Mutating a minibinder against ribonuclease VapC

The binder covers a largely helical surface of ribonuclease VapC from an unclassified Microbacterium. Aromatic and aliphatic side chains lie there among charged ones, with a short loop and strand alongside. The binder, 63 residues long, meets this surface with two helices.

Target: MILVDSSMWIDYFRAAPSPRRSRMEALIIGGGEVVLTEPVVMELLSGVRGSKELALVESVAERVPVVAIDPSQDFRAAAELARASRSNGHPIRSMVDCLIAAVAIRNGIPLLHDDRDYGYLAEVSPLRFA

Starting binder: SKGPSEEQQIQILKNAGRELDRFIKILAEDNKNASEEKIKENIQALIVMLLILLLIVRQEMRQ

Predicted complex (target, then binder):
Amino acid sequence: MILVDSSMWIDYFRAAPSPRRSRMEALIIGGGEVVLTEPVVMELLSGVRGSKELALVESVAERVPVVAIDPSQDFRAAAELARASRSNGHPIRSMVDCLIAAVAIRNGIPLLHDDRDYGYLAEVSPLRFA
Amino acid sequence: SKGPSEEQQIQILKNAGRELDRFIKILAEDNKNASEEKIKENIQALIVMLLILLLIVRQEMRQ
Repeated sequence: MILVDSSMWIDYFRAAPSPRRSRMEALIIGGGEVVLTEPVVMELLSGVRGSKELALVESVAERVPVVAIDPSQDFRAAAELARASRSNGHPIRSMVDCLIAAVAIRNGIPLLHDDRDYGYLAEVSPLRFA
Repeated sequence: SKGPSEEQQIQILKNAGRELDRFIKILAEDNKNASEEKIKENIQALIVMLLILLLIVRQEMRQ
């Protein structure tokens, strides 16, 4: 089971060659199980650039299982991750990344991503990568 | 887990078929008077949609 962040989905939809696209293709061909979380769904829907992308995003958002945010734990955990990374010399640019990381950590799910900030979060947490 | 029933499997495939049909209609409209380059782009978009549906359907069939 792998939590796939919004940047990985977007790179795949746009069909540009990249090392990260090859990782996404290997996951699809290998039959890997993928999940979303609400902050990823929000980023996908907000970033749509036309009717083709909307159709792709809607298929993913409607049918890929969602690992839900736990409002009693995940917002606090995201804030703790942001503070820990800042104290470690790497302020995180997006609180949404911290929230996605918190969901992944709580569920013990590896993250597939294309954002350096997750590397910094992994320096201060048990966050794992696919 | 034993996976989905026959009725559930049929519904999974019907849902995928509806999504694909919707996407094909979007591509058909976009291909009207399209350049050779645009047509190639739309073929790639169709391939992407098919691979996404493959991922989704395989995962649903394992549930």

All structures and mutation effects here come from computer prediction, with nothing measured. Each mutant of the binder is made from, and compared with, the template, meaning the best design so far.

Following Arg58Leu and Arg62Ser, the binder is predicted to bind far less tightly. Both arginines, on its second helix, hydrogen-bond to the target's backbone, at Ile28, Ile29 and Gly31, and Arg62 also pairs with the target's Glu33. Leucine cannot donate such bonds and serine is probably too short, though the two effects cannot be separated.

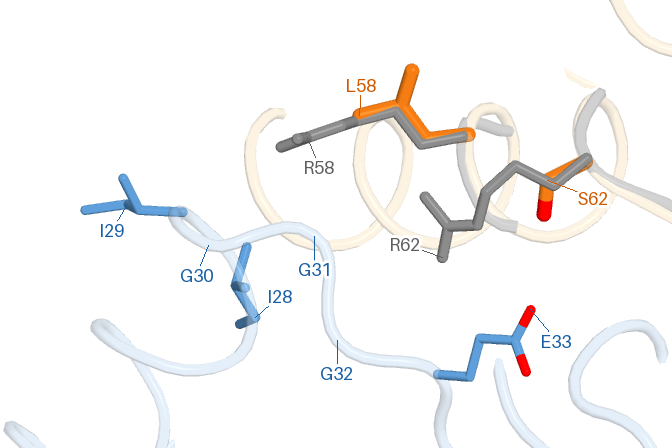
Arg58Leu and Arg62Ser, laid onto the template's pose near the target's Ile28, Ile29, Gly31 and Glu33, with old side chains gray, new ones orange and target residues blue. In every panel, a dashed line is a polar contact in that particular model; the text goes by what most predictions agree on, which may be fewer bonds.

Asp30Trp makes for a much worse binder in the prediction. Asp30, on the first helix, forms a salt bridge with the target's Lys52. Tryptophan removes the charge and adds bulk, and either may explain why the mutant cannot be placed reliably.

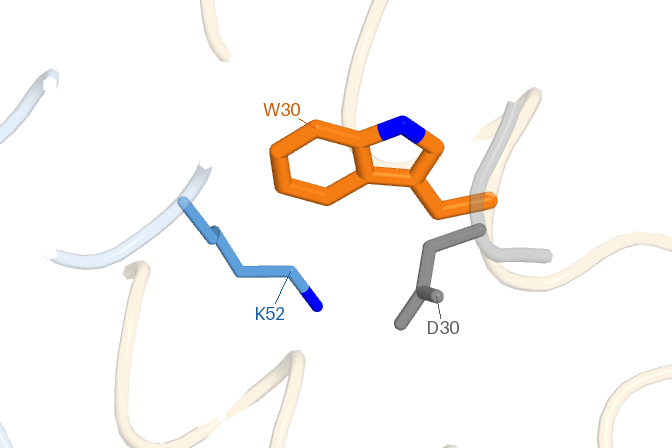
Asp30Trp beside the target's Lys52.

Relative to the template, Glu60Asn gives a poorer predicted binder. Glu60, late in the second helix, pairs with the target's Arg63. A shorter, neutral amide cannot keep that salt bridge, and the binding mode becomes uncertain.

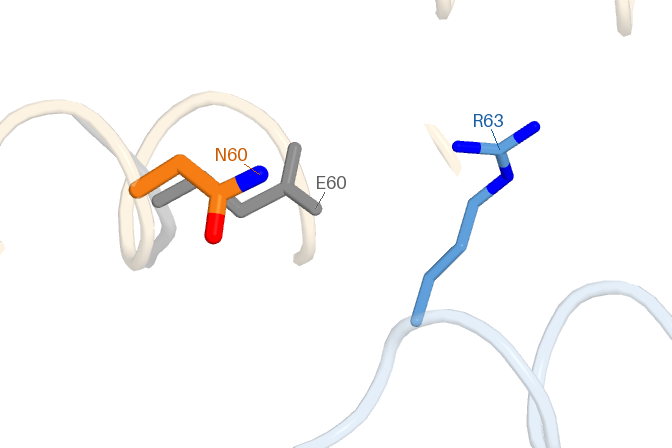
Glu60Asn beside the target's Arg63.

Predicted binding improves after Ala45Tyr. Alanine, in the second helix, makes no lasting contact, whereas tyrosine rests against the target's Ala15, Lys52 and Leu56, apparently filling unused space. The binder's Glu41 also gains a salt bridge to that lysine, while its Arg58 loses the bond to the target's Ile29. This mutant becomes the template.

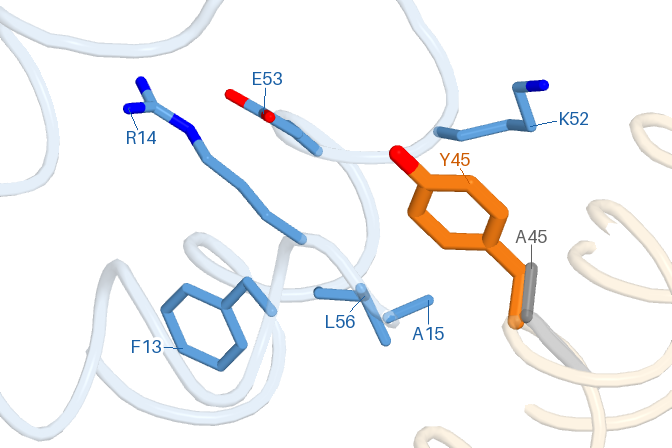
Ala45Tyr with the target's Ala15, Lys52 and Leu56.

With Ile52Val and Ile56Gln, the binder is expected to bind far less tightly. Ile52 sits against the target's Tyr12, Phe13, Leu56 and Val60, and Ile56 against its Ser59 and Arg63. Shrinking one and making the other polar plausibly loosens the second helix's hydrophobic contact.

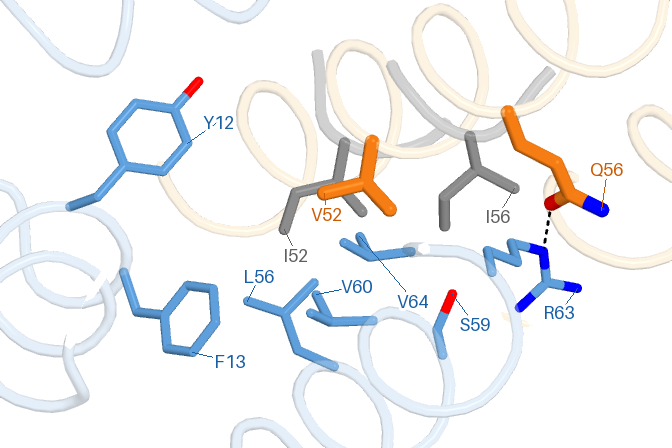
Ile52Val and Ile56Gln with the target's Tyr12, Phe13, Leu56 and Arg63.

Asn42Lys with Arg62Lys makes for a much worse modelled binder. The first replaces a hydrogen-bond partner of the target's Lys52 with a like charge. The second keeps its charge but gives up the guanidinium group that engages the target's Gly31 and Glu33. Either could be responsible.

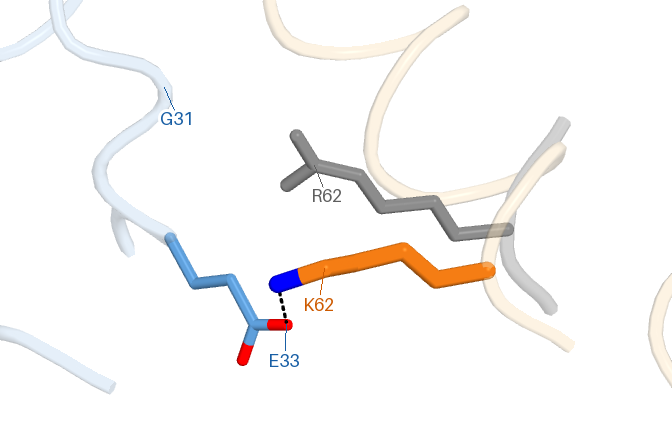
Arg62Lys near the target's Gly31 and Glu33.

Asn15Glu and Phe23Glu, both in the first helix, give a far poorer predicted binder. Asn15 only grazes the target's Arg63, but Phe23 covers its Lys52, Ala55 and Leu56. A carboxylate on that mostly nonpolar patch is the likelier problem, though it is not tested alone.

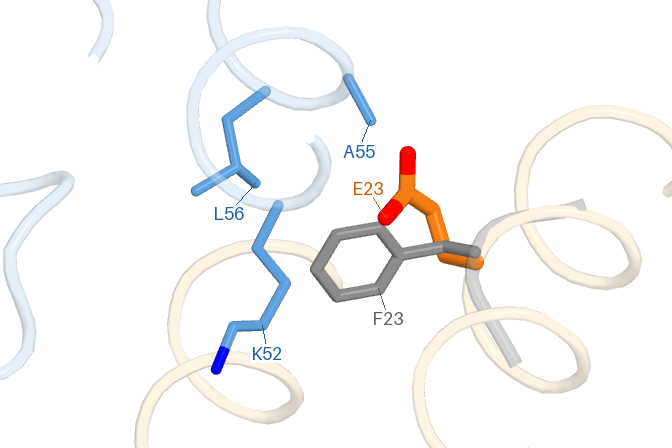
Phe23Glu, laid onto the template's pose by the target's Lys52, Ala55 and Leu56.

Computed binding deteriorates after Ile56Asn and Gln63Trp. Asn56 still touches the target's Arg63 but no longer its Ser59, and the terminal tryptophan finds no stable partner where glutamine brushed the target's Pro65. Other contacts shift too, with the binder's Glu19 losing its hydrogen bond to that serine, so the cause may be distributed.

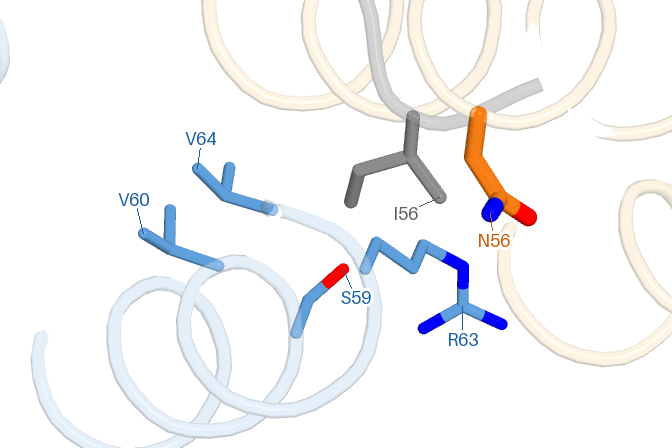
Ile56Asn with the target's Ser59 and Arg63.

Following Lys38Leu and Ile52Lys, the binder should bind far less tightly, according to the model. Leu38 removes a positive charge near the target's Lys52, which would ordinarily help. The other mutation, however, puts a charge against the target's Tyr12, Phe13 and Val60, and burying it probably costs much more.

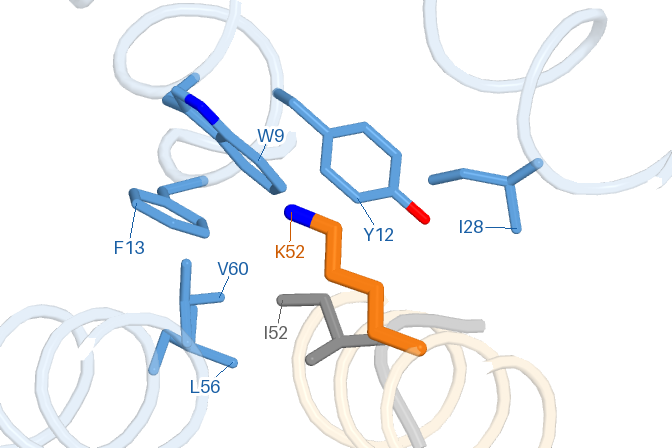
Ile52Lys, laid onto the template's pose among the target's Tyr12, Phe13, Leu56 and Val60.

Val48Arg leaves predicted binding about unchanged, and the template stays. Valine touches the target's Tyr12, Ala15 and Leu56, while arginine keeps only Tyr12 and approaches the like-charged Arg21. The contacts do not explain this tolerance, although a flexible side chain may let its charge reach water.

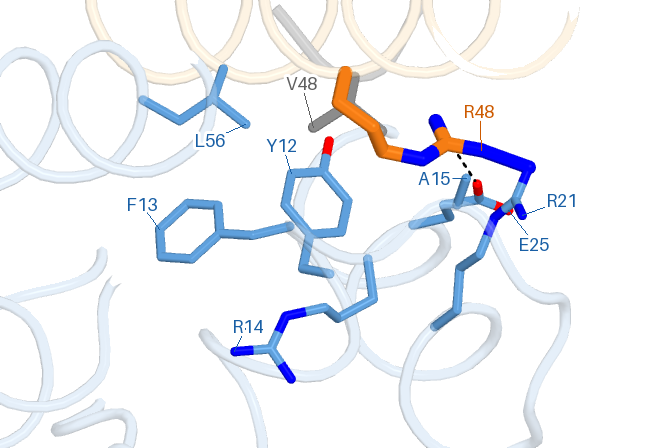
Val48Arg with the target's Tyr12, Ala15, Arg21 and Leu56.

Relative to the template, Glu19Gln and Glu60Tyr make a far poorer computed binder. These glutamates, one on each helix, both pair with the target's Arg63, and Glu19 also bonds to its Ser59. Removing both charges presumably leaves the arginine uncompensated.

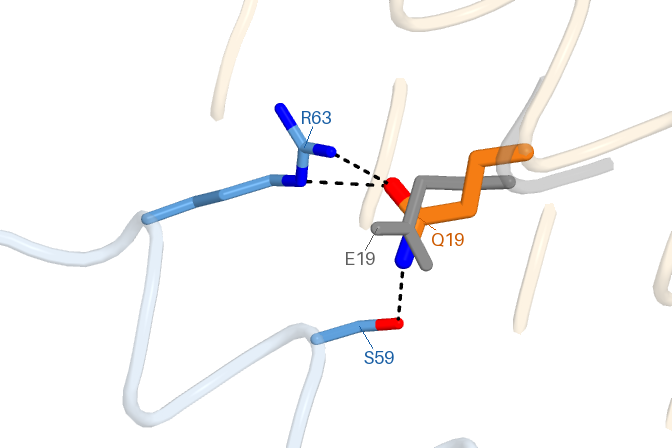
Glu19Gln near the target's Ser59 and Arg63.

Predicted binding falls sharply after Leu55Arg. Leu55 nestles against the target's Trp9, Ile28 and Val34, a hydrophobic site that seems ill suited to a long, charged side chain. No dependable complex emerges.

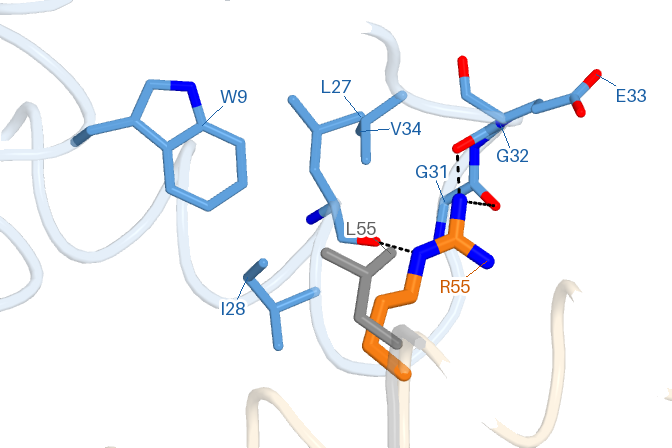
Leu55Arg with the target's Trp9, Ile28 and Val34.

With Leu55Pro and Glu60Asp, the binder is again expected to bind far less tightly. Proline gives up leucine's reach into that site and tends to break helices. Aspartate keeps the charge facing the target's Arg63 on a shorter side chain, but its own effect cannot be read here.

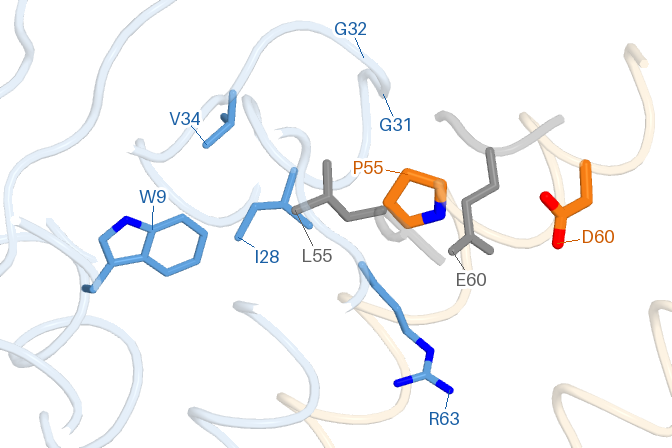
Leu55Pro and Glu60Asp with the target's Trp9, Ile28, Val34 and Arg63.

Gly3Glu with Met49Lys makes for a better predicted binder. Position 3, in the opening loop, has no persistent target contact either way. Lys49 keeps methionine's contact with the target's Leu56 and adds a hydrogen bond to its Ser59, suggesting that a greasy stem with a polar tip suits this spot. Both mutations enter the template, their contributions unseparated.

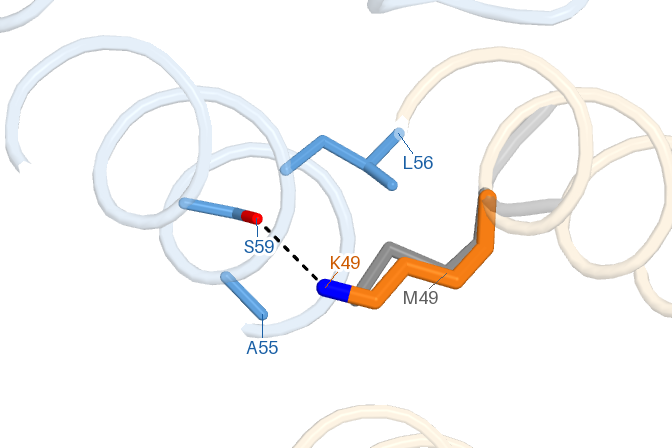
Met49Lys with the target's Leu56 and Ser59.

Relative to that template, Gln44Glu and Ile52Leu give a better modelled binder. Glu44 turns a hydrogen bond with the target's Arg21 into a salt bridge. Leu52 keeps isoleucine's hydrophobic partners and also reaches the target's Trp9, while the binder's Leu51 gains contact with the target's Ile29. Either mutation could supply the benefit, and both are carried forward.

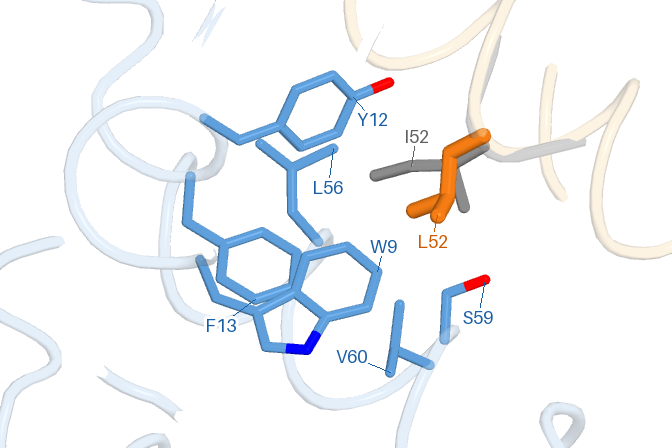
Ile52Leu among the target's Trp9, Tyr12, Phe13, Leu56 and Val60.

Predicted binding remains comparable after Leu51Ile. Both side chains lie against the target's Glu25 and Ile29, and isoleucine also touches its Ile28. The site seems to accept either shape, and the template keeps leucine.

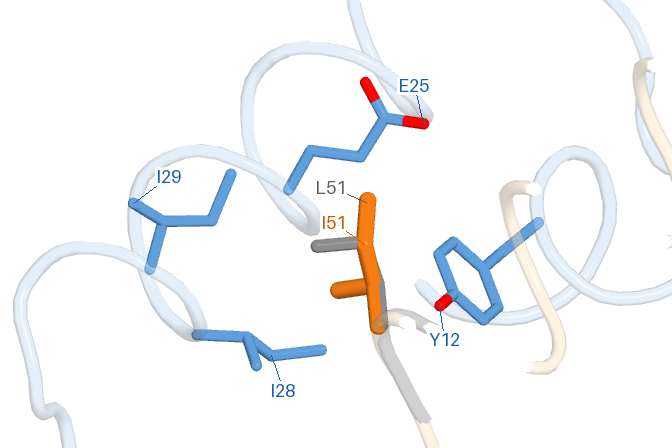
Leu51Ile with the target's Glu25, Ile28 and Ile29.

Following Asn42Lys alone, the binder is predicted to bind far less tightly. A hydrogen-bond acceptor for the target's Lys52 becomes a positive charge that probably repels it. This could account for the earlier result with Arg62Lys, whose own effect remains unknown.

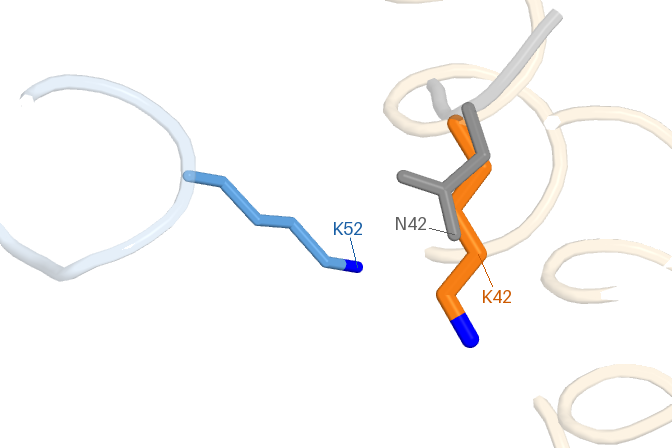
Asn42Lys beside the target's Lys52.

Glu41Val with Val48Phe makes for a much worse computed binder. Val41 gives up the salt bridge to the target's Lys52. Phe48 reaches the target's Trp9 and Phe13 but loses Ala15 and a backbone hydrogen bond to Tyr12, while the binder's Tyr45 leaves the target's Arg14. The lost charge, the rigid ring or both may be to blame.

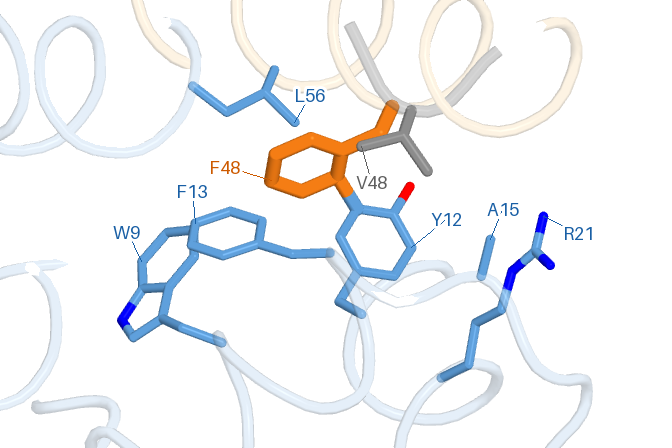
Val48Phe with the target's Trp9, Tyr12, Phe13 and Leu56.

Relative to the template, Lys49Met and Leu53Phe give a poorer predicted binder. Restoring methionine keeps contact with the target's Leu56 but forfeits the hydrogen bond to its Ser59, and position 53 only skims the target either way. This fits a useful role for Lys49 without isolating it.

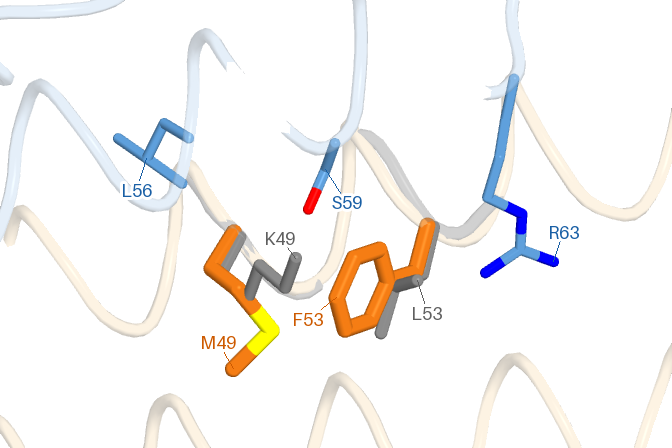
Lys49Met and Leu53Phe near the target's Leu56, Ser59 and Arg63.

The best design overall carries Gly3Glu, Gln44Glu, Ala45Tyr, Met49Lys and Ile52Leu. It is predicted to bind far better than the starting design, with a confidently modelled interface.

Final binder: SKEPSEEQQIQILKNAGRELDRFIKILAEDNKNASEEKIKENIEYLIVKLLLLLLIVRQEMRQ

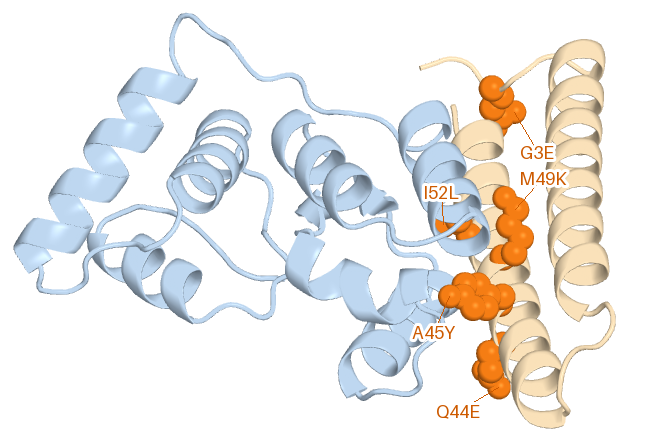
The final complex, with the target pale blue, the binder pale orange and side chains that differ from the start as orange spheres.

For this target, the predictions favor a hydrophobic center on the binder's second helix. Leucines at 52 and 55 cover the target's surface around Trp9, Tyr12, Phe13 and Ile28, and tyrosine at 45 fills the space by its Ala15 and Leu56. The binder's Phe23 and Ile56 extend that contact, though they are only ever changed in pairs with other residues. Position 51 takes leucine or isoleucine, and 48 tolerates valine or arginine.

Around this center, they favor partners for the target's positive charges: the binder's Asp30, Glu41 and Asn42 for Lys52, its Glu19 and Glu60 for Arg63, and its Glu44 for Arg21. Long hydrogen-bond donors also appear useful, with the binder's Lys49 reaching the target's Ser59, and its Arg58 and Arg62 reaching the backbone at Ile28 and Gly31. The changes to avoid, by these predictions, are charges at binder positions 23, 52 and 55, proline within the helix, lysine at 42, and removal of the acidic groups facing the target's Lys52 and Arg63.